Fitting a minibinder to an AraC effector-binding domain

How can a small helical protein cover a site where aromatic rings and methionines lie among amides and charged groups? Burying nonpolar surface generally pays, but a polar group cut off from water needs a new partner. That is the problem posed by this target, an AraC effector-binding domain-containing protein from the Bacteroidota/Chlorobiota group.

Target sequence: MDKQKIDSFNVIGIAIRTTNENNQAAQDIPTLWQKFMSENIIEQIPNKIDQTLYYIYTDYEKDHTKPYTTILGCKVSTLEQIPEGMTGKTIATGNYQKHIAKGNLMQGIVFEAWLKIWNSDIPRVYTADFEVYGEKTQNSTDAEVDIFIAINA

Starting minibinder, 88 residues: EEALTEEEVEEAFARAIEEYGDDPEVVRLLEVIREFARSIFAFDPSDPRFMYLLAPFYGESAPAFYENPVIRRFRRLLFLVFERRRRQ

Backbone model:
């Protein structure tokens, strides 16, 4: 298991409150991605550290079976300039279990990584969990997507 | 049989939505996938955003797109459309 401490960081992006109940997230999450791409949101985010995309699950009411907020955005150096319609969030310093999905994205490697997460005894704390889509995702047939699951130390 | 044109893909979705019209959840999920198929045809494959058109189908909400046989079939169609478009 690849466990690591991650110092707090800031994200600006677009957000939606959703739930897995009645497959609501299956509509909301694609809608958020569609908006992000169609409106070219990434170019509207100020003060980006780089172009790495973060898909963040946070503000859990309890766990993944109850409502939570998702944020799609970039890591930024400050939250002082948040564009209208966007959300800023500080992800607190925390301990994470890193899960690496590596290979062909079209073969469902990221989904399989989530299946392992859901079926394991990870001591999840449900503060914030996130997927990282960096330079390693640019080749869809040989990609790496990192998933960080918040845990107790 | 793989769909090759935008018209063939749209027709496949239209037939499925009519066939499964009595199941609102199936229709809803088919509409989600169809909108992404439309985006794949609309984006230039060299656009930096193109590579993220499949991302919604990977995360915590993904089970809906993998478990139901009808929805899984159309998610797979989406992935094939993406691959073919990417090669252009």
């Amino acid at each position: 298991m690849d466990k690591q401490k991650i110092d707090s960081f800031n994200v600006i992006g677009i957000a939606i409150r959703t739930t897995n109940e009645n497959n609501q997230a299956a509509q909301d999450i694609p809608t958020l991605w569609q908006k992000f791409m169609s409106e070219n949101i990434i170019e509207q985010i100020p003060n980006k550290i780089d172009q790495t995309l973060y898909y963040i699950y946070t503000d859990y009411e309890k766990d993944h079976t109850k409502p939570y907020t998702t944020i799609l955005g970039c890591k930024v150096s400050t939250l002082e300039q948040i564009p209208e319609g966007m959300t800023g969030k500080t992800i607190a310093t925390g301990n994470y279990q890193k899960h690496i999905a590596k290979g062909n994205l079209m073969q469902g490697i990221v989904f399989e990584a989530w299946l392992k997460i859901w079926n394991s005894d990870i001591p999840r704390v449900y503060t914030a969990d996130f997927e990282v889509y960096g330079e390693k995702t640019q080749n869809s047939t040989d990609a790496e997507v990192d998933i960080f699951i918040a845990i107790n130390a | 049989e793989e769909a090759l044109t935008e018209e063939e893909v749209e027709e496949a979705f239209a037939r499925a939505i009519e066939e499964y019209g009595d199941d609102p959840e199936v229709v809803r999920l088919l509409e989600v996938i169809r909108e992404f198929a439309r985006s794949i045809f609309a984006f230039d494959p060299s656009d930096p955003r193109f590579m993220y058109l499949l991302a919604p189908f990977y995360g915590e909400s993904a089970p809906a797109f993998y478990e139901n046989p009808v929805i899984r079939r159309f998610r797979r169609l989406l992935f094939l459309v993406f691959e073919r478009r990417r090669r252009q």

All structures and effects on binding are computed, not measured. Each mutant is compared with the parent, the best design so far, and every edit is in the binder.

What happens on changing Tyr52 to Arg, in helix 3?

Prediction: The edit is expected to reduce affinity sharply. Tyr52 rests against the target's Trp33 and Leu53. Arginine reaches both and adds a hydrogen bond to the backbone of target Gln51, but a flexible, charged chain is probably a poor substitute for a ring beside these nonpolar residues.

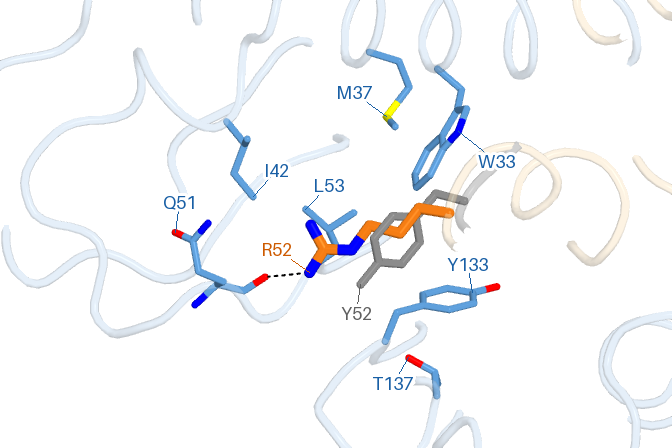
Tyr52 to Arg, with the old side chain gray, the new one orange, and target residues including Trp33, Gln51 and Leu53 blue. These views use one predicted model apiece and draw its polar contacts as dashes; the discussion ignores those that don't recur across predictions.

How do Arg28 to Gln in helix 2 and Glu83 to Met in helix 5 fare together?

Prediction: The mutant ranks far lower. Arg28 lies against target Gln27 and hydrogen-bonds to the backbone of target Asn22, whereas the shorter glutamine only grazes Gln27. Position 83 meets target Met106 either way. The lost bond may matter, but contacts also shift elsewhere, and neither edit is tested alone.

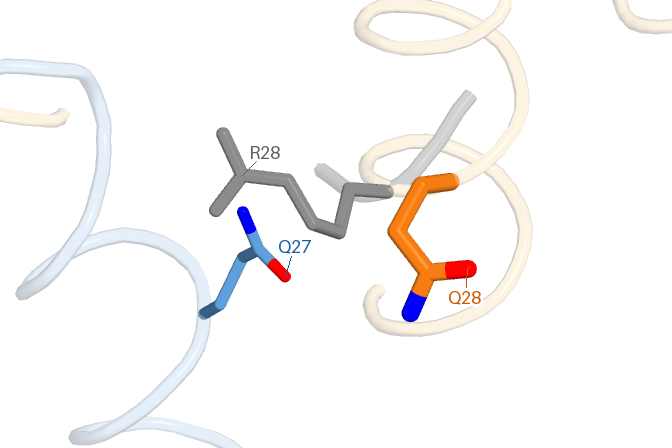
Arg28 to Gln beside target Gln27, with the parent laid onto the mutant's pose.

What follows from changing Leu54 to Arg, in helix 3?

Prediction: This is predicted to destabilize the complex severely. Leu54 only brushes target Met106, yet the mutant has no reliable modelled placement. So slight a contact does not explain the loss; perhaps the leucine supports the binder's own fold.

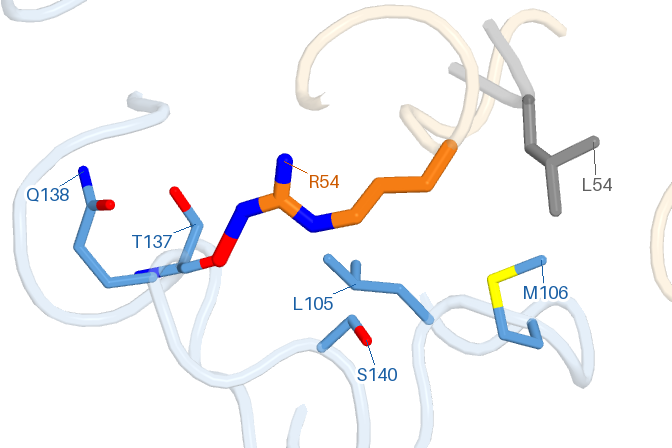
Leu54 to Arg near the target's Leu105, Met106 and Thr137.

Suppose Ser39 to Val in helix 2 accompanies Ala64 to Leu in helix 4. How does binding respond?

Prediction: The pair is predicted to weaken binding greatly. Valine still touches target Gln34 but cannot make serine's hydrogen bond to it. Leucine keeps alanine's contact with target Asn23 and adds Ala26, while the binder's Arg49 loses its hold on target Met37. The added nonpolar bulk apparently fails to repay these changes, though either edit could be responsible.

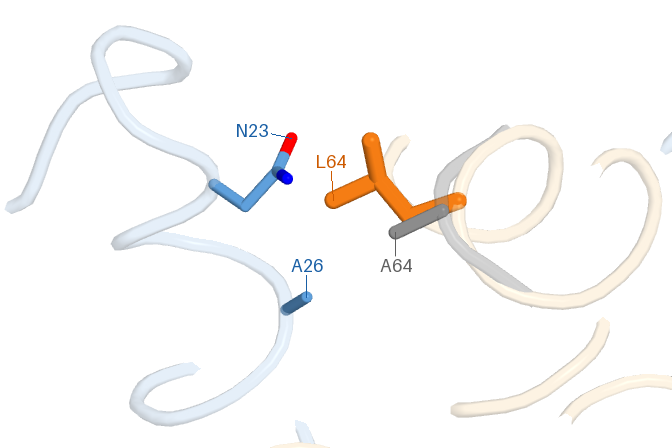
Ala64 to Leu beside the target's Asn23 and Ala26.

What is the effect of Arg75 to Met, in helix 5?

Prediction: The edit is computed to be unfavorable. Neither side chain makes lasting contact with the target. Some interactions shift around the binder's Tyr58 and Glu60, but they offer no clear explanation.

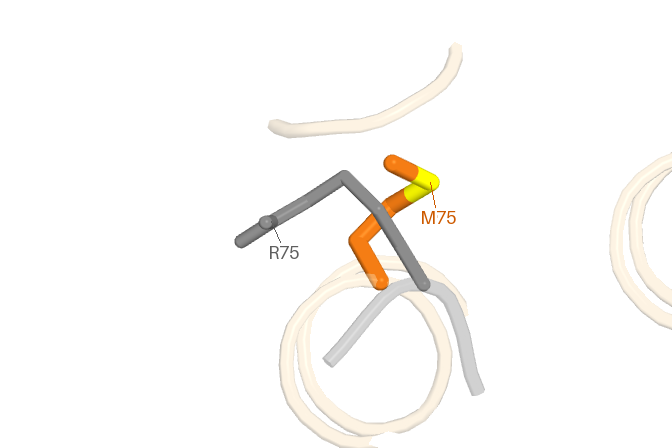
Arg75 to Met, with no target residue near enough to draw.

Where does a mutant combining Ala62 to Pro in helix 4 with Phe82 to Leu in helix 5 rank?

Prediction: It ranks far below the parent. Ala62 ordinarily touches target Phe111, and Phe82 touches target Met106; the mutant's arrangement is too uncertain to describe. Proline may distort the helix here, or leucine may cover the methionine less well than a ring does.

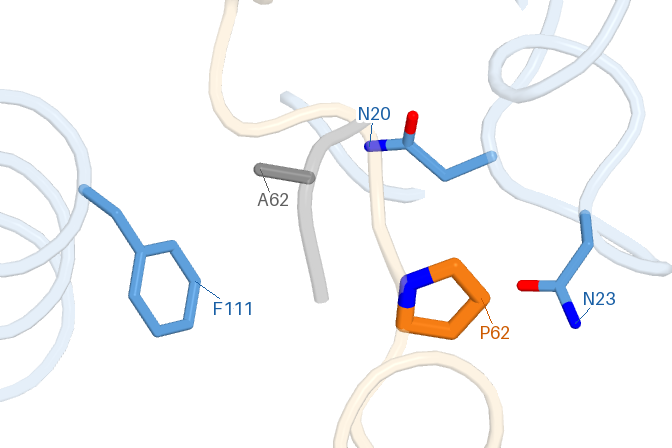
Ala62 to Pro, laid onto the parent's pose near the target's Asn20, Asn23 and Phe111.

What does the charge reversal Glu60 to Arg, in helix 4, do?

Prediction: It is expected to reduce affinity. Glu60 sits against the target's Tyr57, Trp114 and Trp118 and forms a salt bridge with its Arg124. Arginine keeps those aromatic neighbors and hydrogen-bonds to the target's Tyr60, but brings positive charge close to Arg124. Repulsion plausibly contributes to the loss.

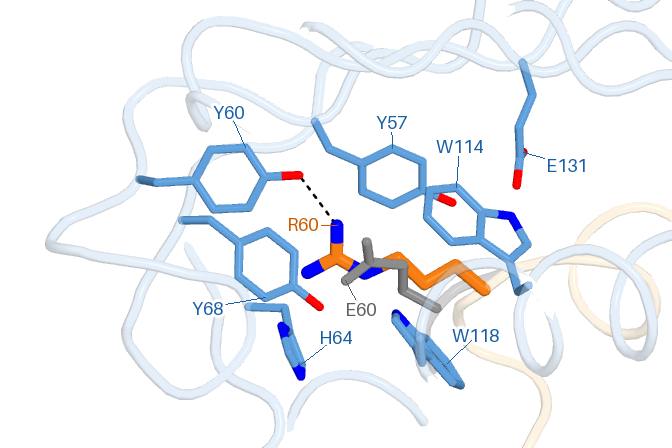
Glu60 to Arg among the target's Tyr57, Tyr60, Tyr68, Trp114 and Trp118.

And what of Glu60 to Met?

Prediction: Methionine is predicted to weaken binding greatly. It cannot form glutamate's salt bridge, and no dependable bound structure emerges. Since a neutral chain fares worse than a positive one, charge alone cannot explain this position.

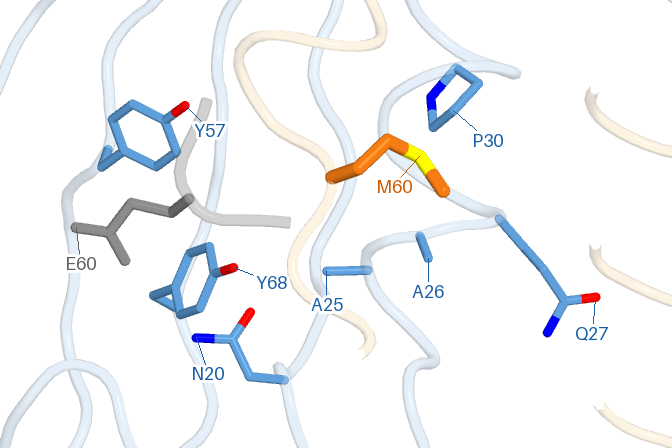
Glu60 to Met, laid onto the parent's pose, with target residues including Asn20, Tyr57 and Tyr68.

How does the complex respond to Tyr52 to Ser together with Leu54 to Trp, both in helix 3?

Prediction: The combination is computed to be highly unfavorable. It removes the ring lying on the target's Trp33 and Leu53 and introduces a larger one near its Met106. The mutant cannot be placed with confidence, so lost packing and new crowding both remain guesses.

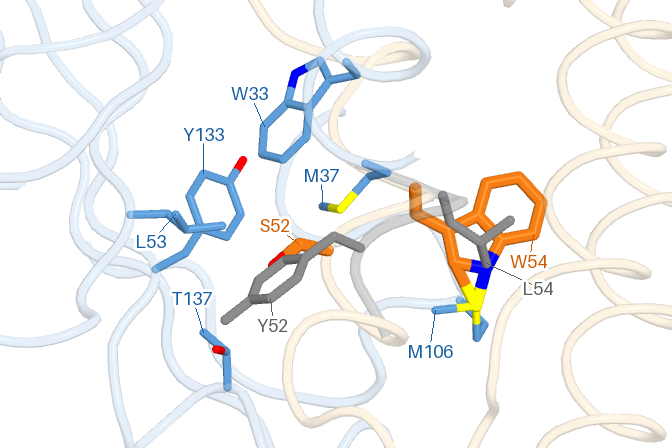
Tyr52 to Ser and Leu54 to Trp near the target's Trp33, Leu53 and Met106.

What comes of pairing Ser39 to Met in helix 2 with Glu60 to Pro in helix 4?

Prediction: The pair is predicted to strengthen binding, and this mutant replaces the starting design as the parent. Met39 trades serine's hydrogen bond for packing against target Gln34. Pro60 stays against the target's Tyr57, Trp114 and Trp118, giving up the salt bridge and a backbone hydrogen bond to Tyr57. Proline often suits both aromatic faces and the start of a helix, which could explain its difference from arginine and methionine, but the credit cannot be divided between the edits.

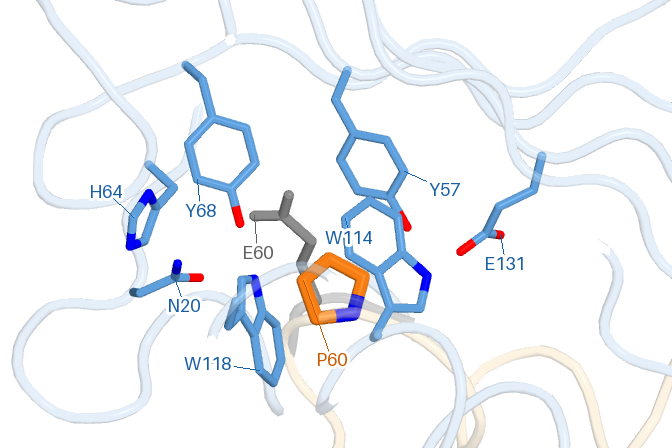
Glu60 to Pro among the target's Tyr57, Trp114 and Trp118.

How does Pro56 to Arg, in the loop after helix 3, affect the complex?

Prediction: A large destabilization is predicted. Pro56 nestles against the target's Pro30 and Trp33, while the arginine mutant finds no trustworthy fit. A long, charged chain probably suits this nonpolar patch poorly, and the loop may also lose rigidity.

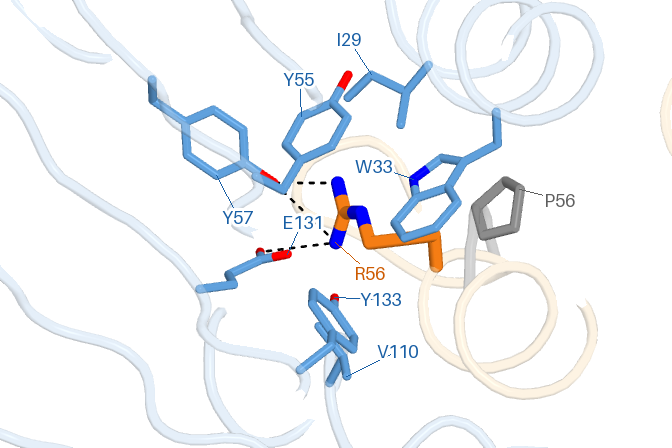
Pro56 to Arg near the target's Ile29, Trp33 and Tyr57.

In the same loop, what results from Tyr58 to Thr?

Prediction: Affinity is expected to stay about the same, and the parent keeps tyrosine. Threonine loses the ring's contacts with the target's Leu105 and Val110 but preserves the backbone-to-backbone hydrogen bond with its Phe111. The main chain may therefore matter more here than the ring.

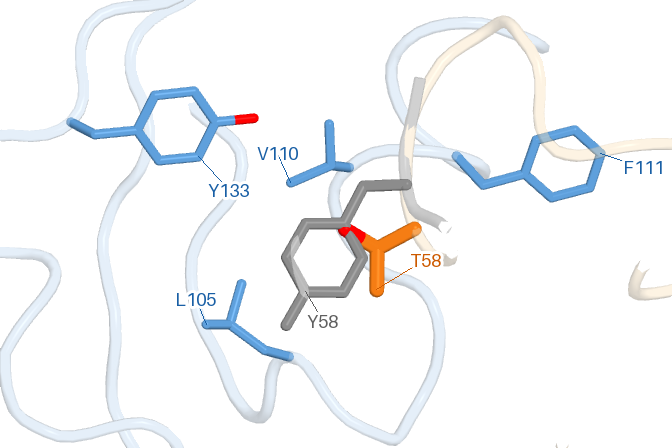
Tyr58 to Thr beside the target's Leu105, Val110, Phe111 and Tyr133.

What if helix 4 receives both Pro63 to Arg and Ala64 to Pro?

Prediction: The edits are predicted to stabilize the complex, and both are carried forward. Arg63 retains proline's contacts with the target's Phe111 and Trp118, and Pro64 touches target Ala26 as well as Asn23. Arginine can interact well with aromatic rings, and proline may fill space that alanine leaves open. Either or both could supply the gain.

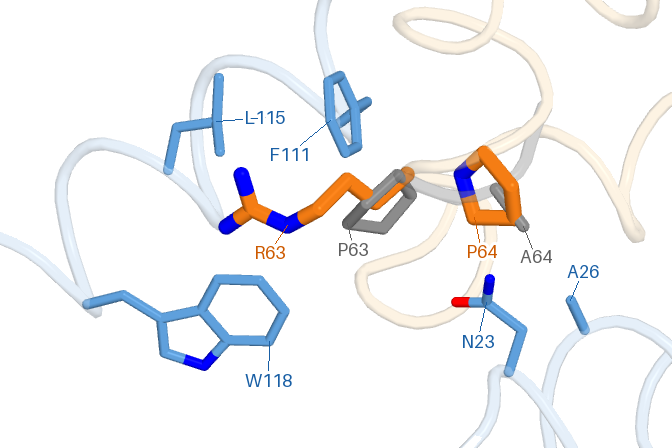
Pro63 to Arg and Ala64 to Pro with the target's Asn23, Ala26, Phe111 and Trp118.

How does Met39 to Lys in helix 2, combined with Ala62 to Phe in helix 4, compare with the parent?

Prediction: This mutant ranks much lower. Met39 now spans the target's Gln34 and Met37, and lysine keeps only Gln34. Ala62 just skims target Phe111, whereas phenylalanine reaches the target's Ala26, Ile29 and Pro30. Meanwhile Pro60 parts from target Tyr57 and Pro64 from target Asn23, suggesting that the ring displaces helix 4, though lysine may share the blame.

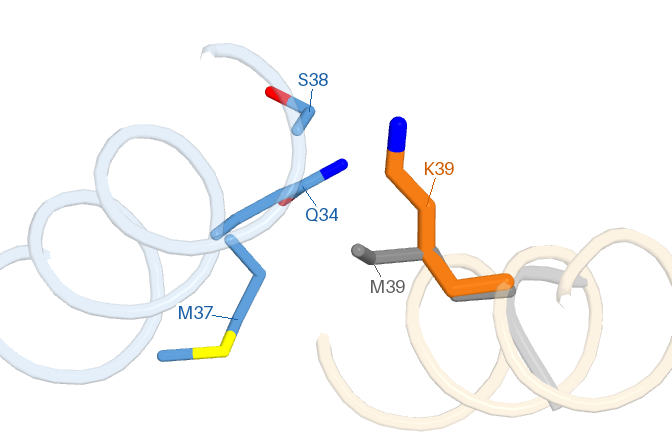
Met39 to Lys beside the target's Gln34, Met37 and Ser38.

What does the loop edit Pro56 to Val do to binding?

Prediction: It is expected to reduce affinity. Valine keeps the contact with target Pro30 but loses Trp33. It costs less than arginine did, consistent with a preference for a compact nonpolar residue, with proline's shape apparently fitting best of those tried.

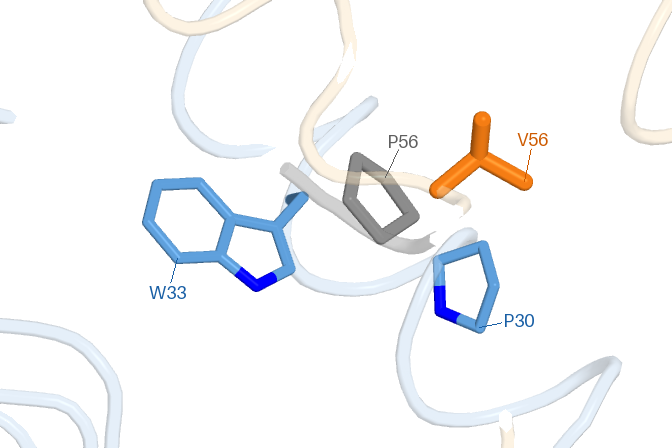
Pro56 to Val beside the target's Pro30 and Trp33.

How does Glu35 to Leu, in helix 2, turn out?

Prediction: The edit is expected to enhance affinity, and it is kept. Glutamate hardly reaches target Gln34, whereas leucine settles against it, and the binder's Tyr52 gains contact with target Tyr133. Glutamine has methylene groups beneath its polar tip, which may give leucine a useful surface.

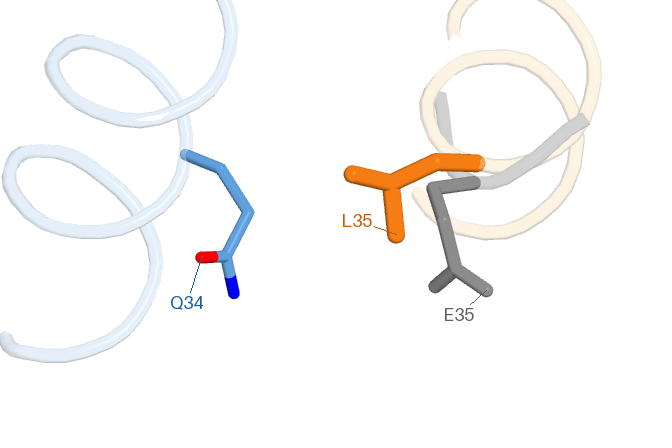
Glu35 to Leu beside target Gln34.

This mutant is the best design overall and ranks far higher than the start. It carries Glu35 to Leu, Ser39 to Met, Glu60 to Pro, Pro63 to Arg and Ala64 to Pro.

Final sequence: EEALTEEEVEEAFARAIEEYGDDPEVVRLLEVIRLFARMIFAFDPSDPRFMYLLAPFYGPSARPFYENPVIRRFRRLLFLVFERRRRQ

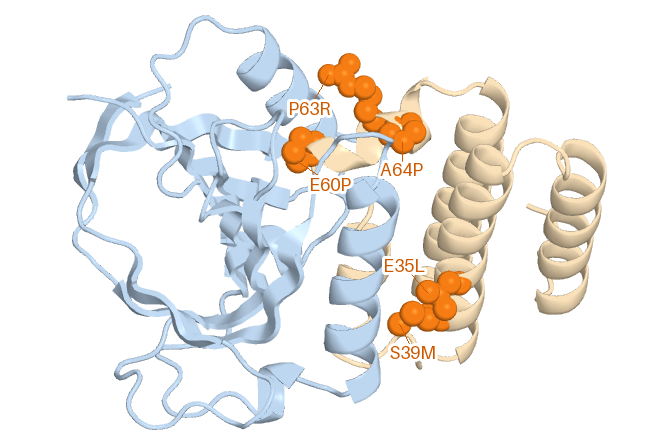
The final complex, with the target pale blue, the binder pale orange and side chains that differ from the start as orange spheres.

What, then, does this target want from a binder? The predictions favor rings and nonpolar chains over the target's Pro30, Trp33 and Met37, supplied by the binder's Phe36, Phe43, Tyr52, Leu53 and Pro56. Single edits support tyrosine at 52 and proline at 56. Beside target Gln34, they favor leucine at 35, while methionine at 39 is supported only as part of a pair.

At the target's aromatic patch of Tyr57, Phe111, Trp114 and Trp118, the favored binder presents Pro60 and Arg63, with Pro64 nearby against target Asn23 and Ala26; all of these arrive in paired edits. Binder position 58 provides a backbone hydrogen bond with either tyrosine or threonine, and the binder's Phe79, Phe82 and Glu83 cover target Met106.

The predictions disfavor arginine at binder positions 52, 54, 56 and 60, valine at 56, and methionine at 60 or 75. Less certainly, they argue against enlarging Ala62 or shortening Arg28. An extra hydrogen bond or contact is no guarantee of a predicted gain: the favored side chains appear to suit their own patch while leaving most of the neighboring packing in place.